Q: What are the two sequences?

A: The target is an ArpU family transcriptional regulator: MAVQQAELFDEIDEQATRQAVRDFFFDDGFNKRTFSHILRKAGSGDIKSPSLSADGGFGGGGGNHNEDAFIAHTEYSRALNAVYDAINNCLSEESRVILKNRFVKREQVEDVKELLHISSNKSWHKSEKFACYEFSETIETAIAKYQVEELFPTFTIMKKATA

The starting design is a 64-residue minibinder: SKDEEEFEEMIENYFEVFKDYIKSFLKKRKKGKGVDIEEFIKNVEEYLEDFRQNIKNFIEFFLD

Co-folded model of the target and the binder:
């Protein structure tokens, strides 16, 4: 092809974008701005140290303690919904299956490959890379829609352009 | 199943956080502090909509 895809947009670093999406989903909650962290904060709701409730009863807590917890839980709940919305809005069914079964549910790669009728590791990596790319696009829309930008890392990584 | 236990824990957490928020609002009102009723209702409505969406998504992603 004599003209590369200059008419589409700036050149995306697809491998870095894939890695950013993988890091988001496969971090075990050690870091903020990860799926496991969002899921824990939205699902279990334990975003406060038990020692913050050392006064014991409701009447002993700080004046804004429960309001702050409610606000934080609401933000993480919207963030969790943004992730689900982004996955559901990926156009490729193969991408949706990979994101749901491998990235969210942590099912084994071989089981997801069997589900998708993918026999080779090369084909798997190509499909996974495309799923990460699609997610990087749909998550940007979902983050804006749910107003949760501060809870997410940057997913679409651009190559440094040469002048 | 384990997914069903996680679903139940999510539901219990939503209600616990919601209950504590209501208690906090009532405590402020009882102490004579100024409260913004319209903001409170808006926050409750948004929380319940988030809850509805989380229920739907959990069922779709983990229980289907």
């Amino acid at each position: 092809m004599a003209v590369q895809q200059a008419e589409l947009f700036d050149e995306i670093d697809e491998q870095a974008t894939r890695q950013a999406v993988r890091d988001f989903f496969f971090d075990d909650g050690f870091n903020k701005r990860t799926f496991s962290h969002i899921l824990r904060k939205a699902g279990s709701g334990d975003i406060k140290s038990p020692s913050l409730s050392a006064d014991g009863g409701f009447g002993g807590g700080g004046g804004n303690h429960n309001e702050d917890a409610f606000i934080a839980h609401t933000e993480y709940s919207r963030a969790l919904n943004a992730v689900y919305d982004a996955i559901n809005n990926c156009l490729s069914e193969e991408s949706r299956v990979i994101l749901k079964n491998r990235f969210v549910k942590r099912e084994q790669v071989e089981d997801v490959k069997e589900l998708l009728h993918i026999s080779s590791n090369k084909s798997w990596h190509k499909s996974e890379k495309f799923a990460c790319y699609e997610f990087s696009e749909t998550i940007e829309t979902a983050i804006a829609k749910y107003q949760v930008e501060e809870l997410f890392p940057t997913f679409t990584i651009m190559k440094k352009a040469t002048a | 199943s384990k997914d069903e236990e996680e679903f139940e824990e999510m539901i219990e957490n939503y209600f616990e956080v919601f209950k504590d928020y209501i208690k906090s609002f009532l405590k402020k009102r009882k102490k004579g502090k100024g409260v913004d009723i319209e903001e409170f209702i808006k926050n409750v409505e948004e929380y319940l909509e988030d809850f509805r969406q989380n229920i739907k998504n959990f069922i779709e992603f983990f229980l289907d």

Q: Where do they meet?

A: The binder's first helix lies against the target's N66, E67, F70, H73 and S77. Its second runs from the target's F70 past N81 and Y84 to V104. All structures and outcomes here are computed predictions, with no binding measurements behind them.

Q: What does M10T do, in the binder's first helix?

A: It gives a poorer predicted binder. M10 only grazes the target's G43, and with threonine the complex cannot be placed reliably. So faint a contact hardly explains the loss. The starting design remains the template, the best so far, on which each trial builds.

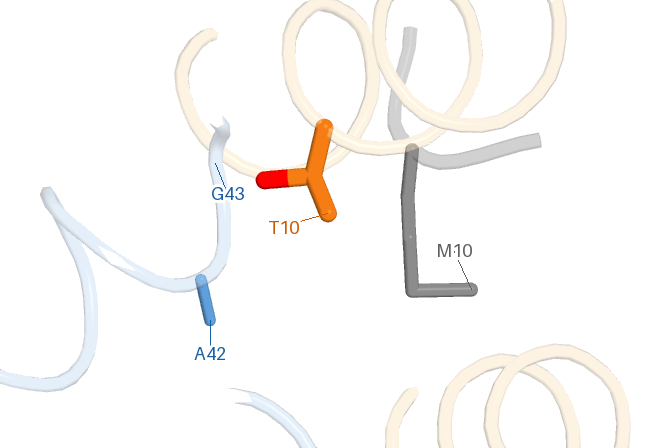
M10T near the target's A42 and G43, with the old side chain gray, the new one orange and target residues blue. Only one of the repeated predictions is pictured each time, with dashes for its possible hydrogen bonds; the discussion ignores those that don't recur across predictions.

Q: And V17Y, on the same helix?

A: Predicted binding is about the same, so the template stays. Valine rests on the target's F70 and H73. Tyrosine keeps H73 and reaches L52 and A69, but both it and the binder's N43 lose F70, which may offset the gain.

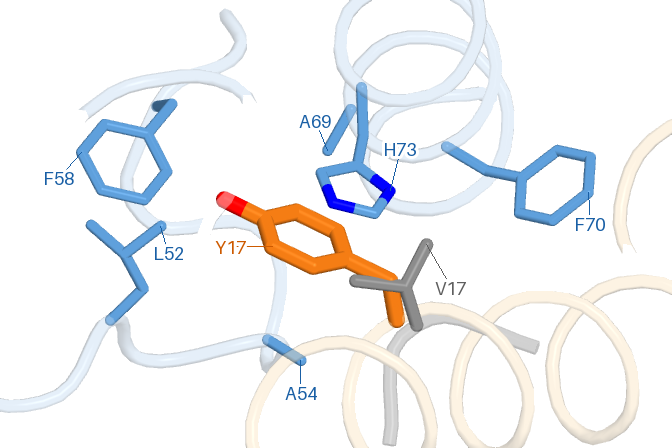
V17Y with the target's L52, A69, F70 and H73.

Q: What about its neighbor, E16K?

A: This is a better predicted binder and becomes the template. Neither side chain holds a steady target contact here, so the charge reversal may act indirectly.

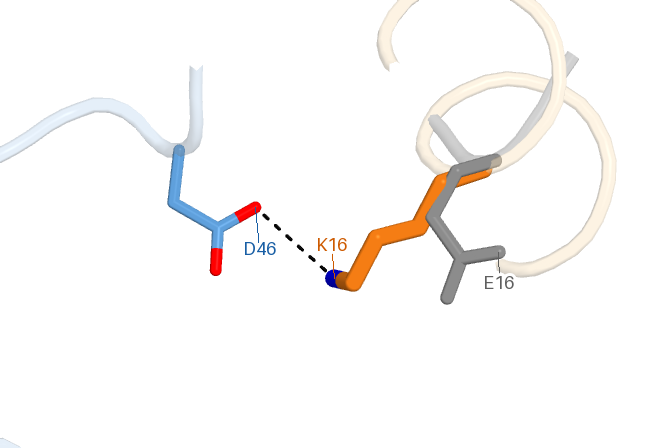
E16K with the target's D46.

Q: How does N54I fare, in the second helix?

A: It is a poorer predicted binder and is dropped. Asparagine hydrogen-bonds to the target's N81 and the backbone of S77. Isoleucine lies against L80 and N81 but cannot make those bonds, and the binder's Q53 also loses its bond to N81. Nonpolar contact seems an inadequate replacement.

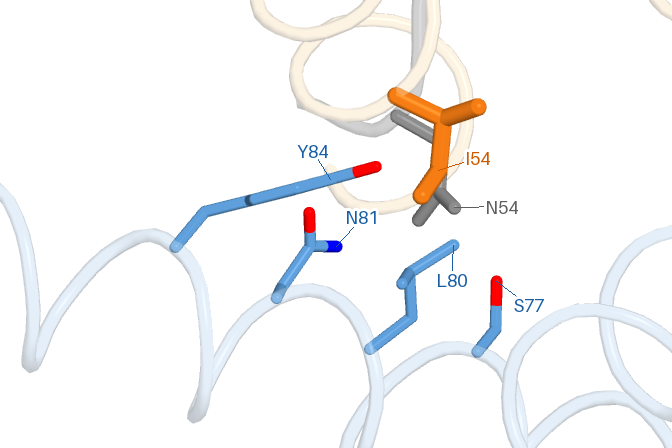
N54I with the target's S77, L80 and N81.

Q: What happens with N13F, in the first helix?

A: A better predicted binder results, and it is the new template. Asparagine hydrogen-bonds to the target's H73, whereas phenylalanine lies against H73 and loop residues G43, S44, G45 and I47. The binder's N54 also gains a bond to S77. The broad ring probably helps by covering the loop.

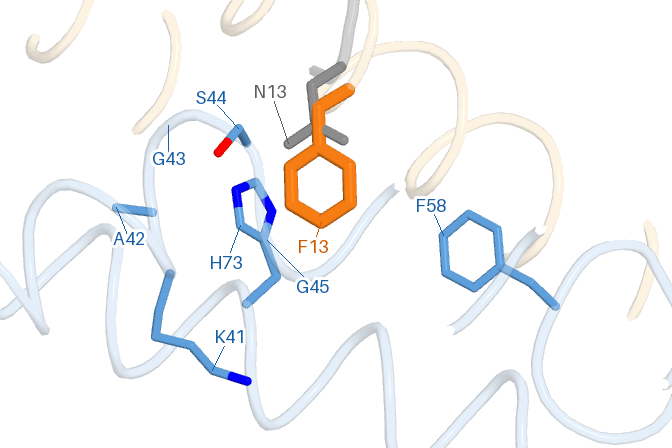
N13F with the target's G43, S44, G45 and H73.

Q: And V17I/Q53K, one substitution in each helix?

A: The pair makes a better predicted binder, and both carry forward. Isoleucine keeps valine's contacts with the target's F70 and H73 and adds A69. Lysine touches the target's N81 where glutamine hydrogen-bonds to it. A fuller nonpolar fit at 17 is plausible, but neither change is tested alone.

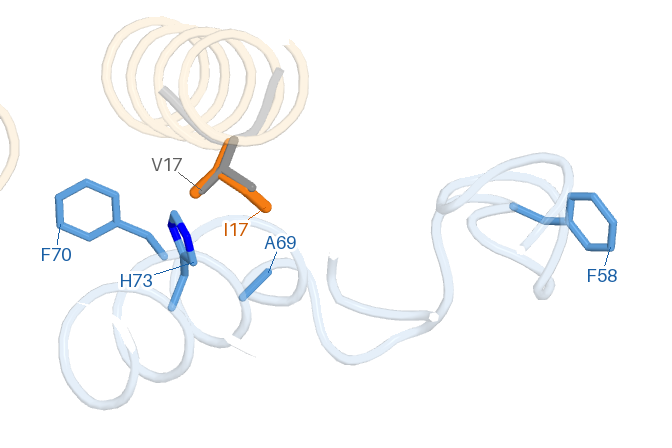
V17I with the target's F58, A69, F70 and H73.

Q: What does N54K do?

A: It yields a much poorer predicted binder and is discarded. Asparagine bonds to the target's S77 and N81 and touches L80; with lysine, no dependable binding arrangement emerges. Alongside N54I, this suggests that the spot suits a compact amide.

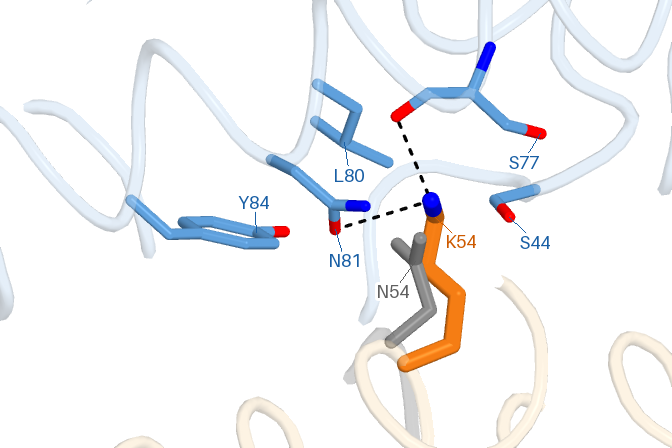
N54K with the target's S77, L80 and N81.

Q: How about K53F/F62V, both in the second helix?

A: This is a far poorer predicted binder, so the template stands. Phenylalanine at 53 only brushes the target's N81, which lysine lies against. F62 rests on the target's Y84 and V104, while the smaller valine just skims Y84 and K105. The binder's E60 gains a backbone hydrogen bond with the target's K100. Either weakened contact could be responsible.

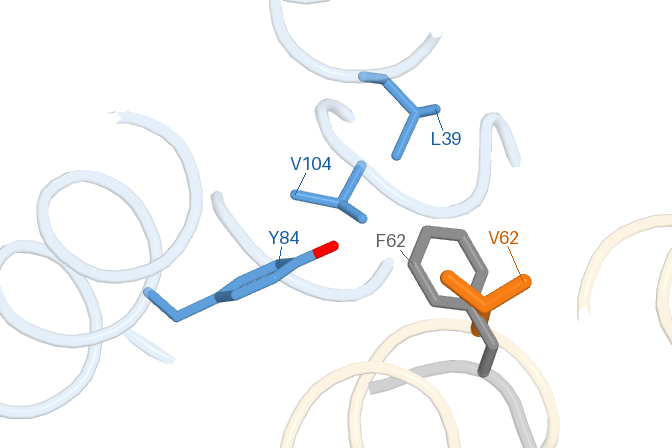
F62V with the target's L39, Y84 and V104.

Q: And F13E?

A: The design is a much poorer predicted binder and is set aside. The ring covers the target's A42 through G45 and H73, but glutamate scarcely reaches G43, I47 and H73. The binder's Y14 and N54 each lose a contact with the target's S77. A charged group apparently cannot replace the nonpolar cover.

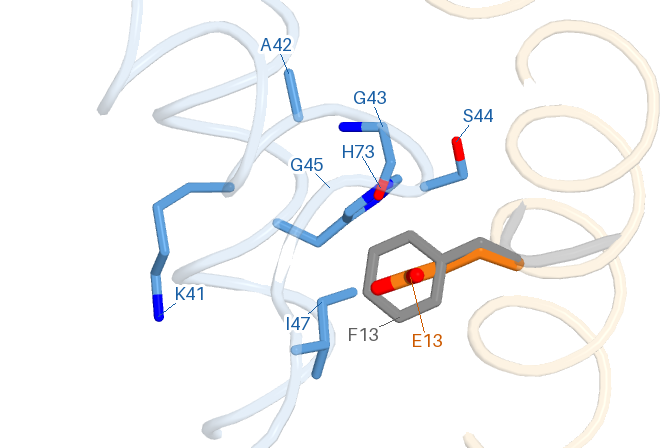
F13E with the target's A42, G43, I47 and H73.

Q: What comes of E5K/D20G/D50I?

A: Together they give a better predicted binder, which becomes the template. Position 5 has no steady target contact either way. G20 gives up packing against the target's N66 but retains the backbone hydrogen bond. In the second helix, I50 keeps the backbone bond to the target's N81 and adds contact with S77 and R78, perhaps using the arginine's hydrocarbon stretch.

Elsewhere, the binder's F62 gains the target's K105, while F13 leaves S44 and G45, and K53 leaves N81. No single substitution can take the credit.

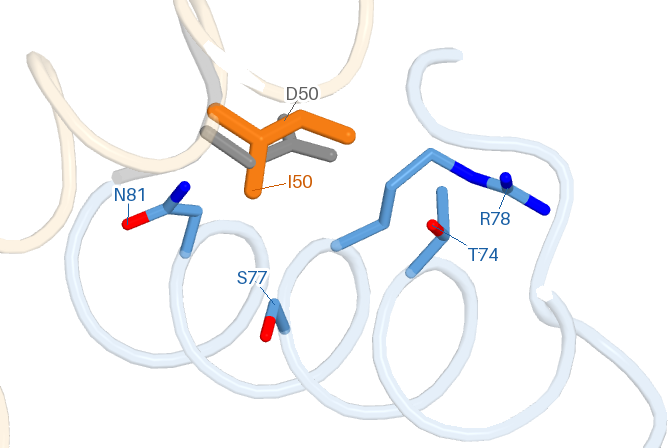
D50I with the target's S77, R78 and N81.

Q: And F51Q/F62Y, in the second helix?

A: This is an equally good predicted binder, or nearly so, and the template is unchanged. Q51 bonds to the target's S77, where F51 has no steady partner, and Y62 keeps phenylalanine's contacts with V104 and K105. Nearby packing increases, but the binder's Y14 and N57 lose hydrogen bonds and N43 leaves the target's F70. The changes may cancel.

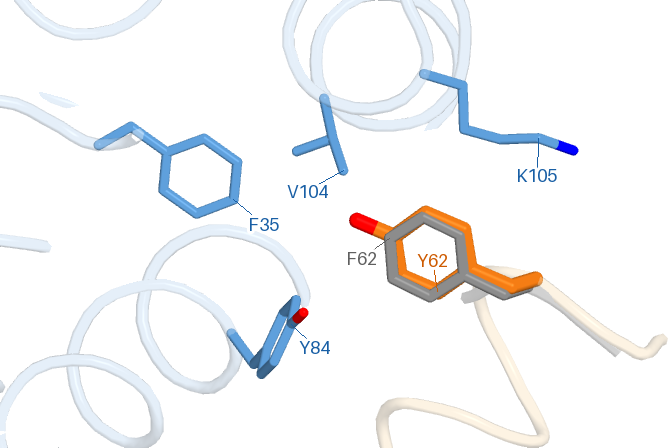
F62Y with the target's Y84, V104 and K105.

Q: What about F13L?

A: It is a comparable predicted binder, and F13 stays. The ring touches the target's A42, G43, L52 and H73, while leucine touches S44 and H73. The binder's K53 regains the target's N81, and F62 loses K105. A sizeable nonpolar side chain seems sufficient at 13, aromatic or not.

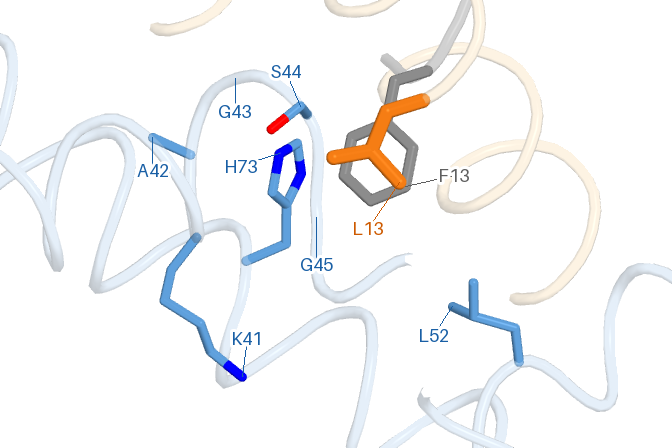
F13L with the target's A42, G43, S44, L52 and H73.

Q: How does Y47W/N54K/F62Y fare, all in the second helix?

A: It is a far poorer predicted binder and is not kept. W47 retains the target's F70 but loses tyrosine's packing and hydrogen bond with H73. K54 trades the bond to the target's S77 backbone for bonds to the S77 side chain and A42 backbone. Y62 adds a bond to the target's Y84, and the binder's K53 pairs with D85, while F13, Y14 and N43 lose contacts. N54K is the likeliest cause, given its effect alone, though Y47W may contribute.

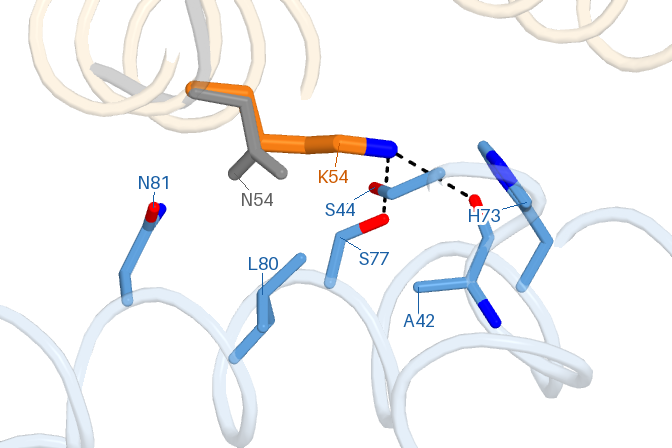
N54K with the target's A42, S77 and N81.

Q: And I17R/S24N/F62E?

A: The result is a much poorer predicted binder, leaving the template in place. I17 touches the target's F58, A69, F70 and H73, but arginine loses both phenylalanines. Position 24, also in the first helix, stays marginal near the target's E67. E62 only grazes the target's V104 and K105, where the ring sits firmly. The binder's F13, G20 and N43 lose contacts too. Placing charges on nonpolar surfaces probably hurts, though the effects cannot be separated.

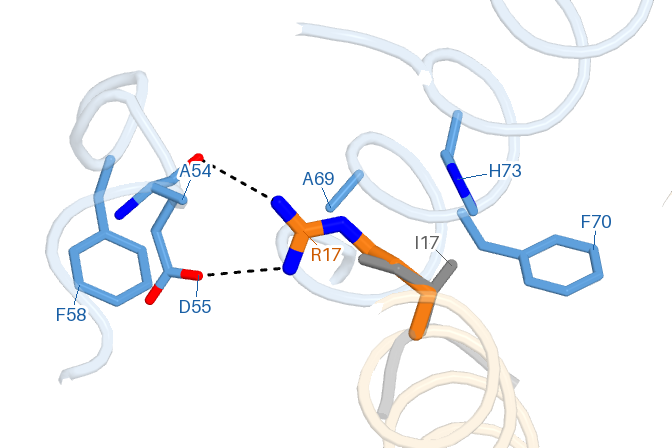
I17R with the target's F58, A69, F70 and H73.

Q: What does F13L/F58H do?

A: It is neither a better nor a poorer predicted binder, and the template holds. L13 keeps only the target's H73. The binder's F58, in the second helix, has no steady target contact, and histidine there just brushes the target's S44. The binder's M10 gains a backbone bond with the target's G43, while F62 loses K105. As F13L alone is neutral, F58H appears tolerated.

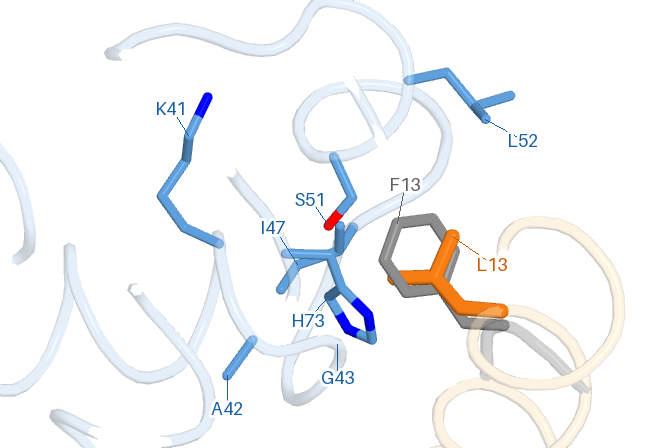
F13L with the target's A42, G43, L52 and H73.

Q: And I17V/Y21F/K28Q, along the first helix?

A: This gives a far poorer predicted binder, which is not adopted. The binder shifts on the target. V17 keeps the target's F70 and H73 but swaps F58 and A69 for I47. Y21 lies on the target's E67 and F70, whereas F21 moves to P50 and F58. Q28 loses lysine's salt bridge to the target's E67, and G20 loses its bond to N66. The original residues may jointly hold this helix in position.

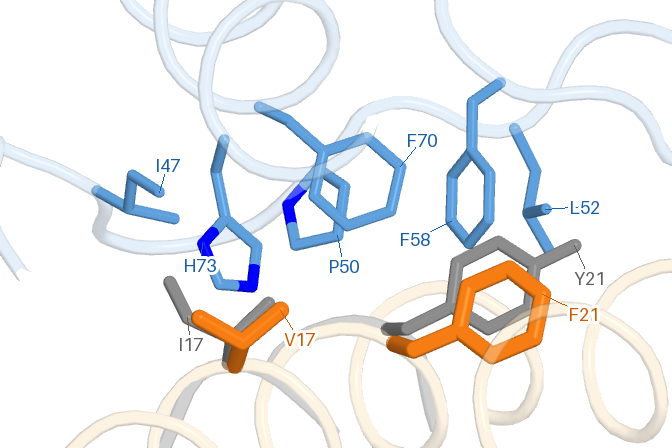
I17V and Y21F with the target's I47, P50, F58, F70 and H73, the old binder overlaid on the new pose.

Q: Which design is best overall?

A: The template carrying E5K/N13F/E16K/V17I/D20G/D50I/Q53K is a far better predicted binder than the start, with a confidently modelled interface: SKDEKEFEEMIEFYFKIFKGYIKSFLKKRKKGKGVDIEEFIKNVEEYLEIFRKNIKNFIEFFLD

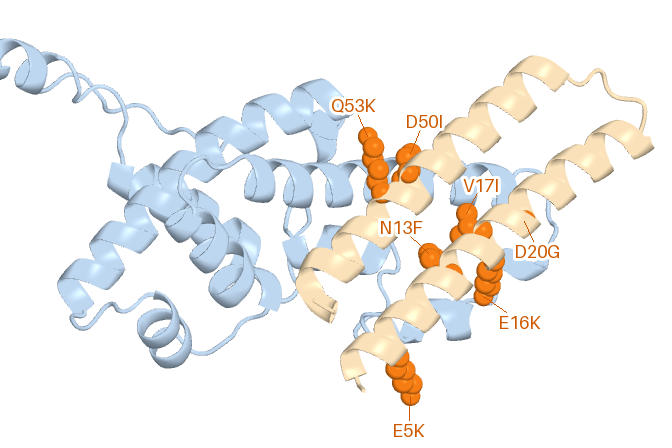
The whole final complex, with the target pale blue, the binder pale orange and side chains that differ from the start as orange spheres.

Q: What does this target want from a binder?

A: In the first helix, the predictions favor phenylalanine or leucine at 13, against the target's H73 and nearby loop, and a nonpolar residue such as isoleucine at 17, against F58, A69 and F70. The best design also keeps M10 by the loop, Y14 bonded to the target's S77, Y21 on F70 and K28 paired with E67. Lysine is favored over glutamate at 16, where it ends up touching the target's F58.

In the second helix, they favor asparagine at 54, hydrogen-bonded to the target's S77 backbone. Binder residues Y47 on H73, I50 on S77 and R78, N57 bonded to N81, F61 on Y84 and an aromatic ring at 62 on V104 complete the interface, though none is tested alone.

The predictions argue against threonine at 10, glutamate at 13, and isoleucine or lysine at 54. Less certainly, since these come in combinations, they disfavor arginine at 17, valine or glutamate at 62, and giving up the salt bridge at 28.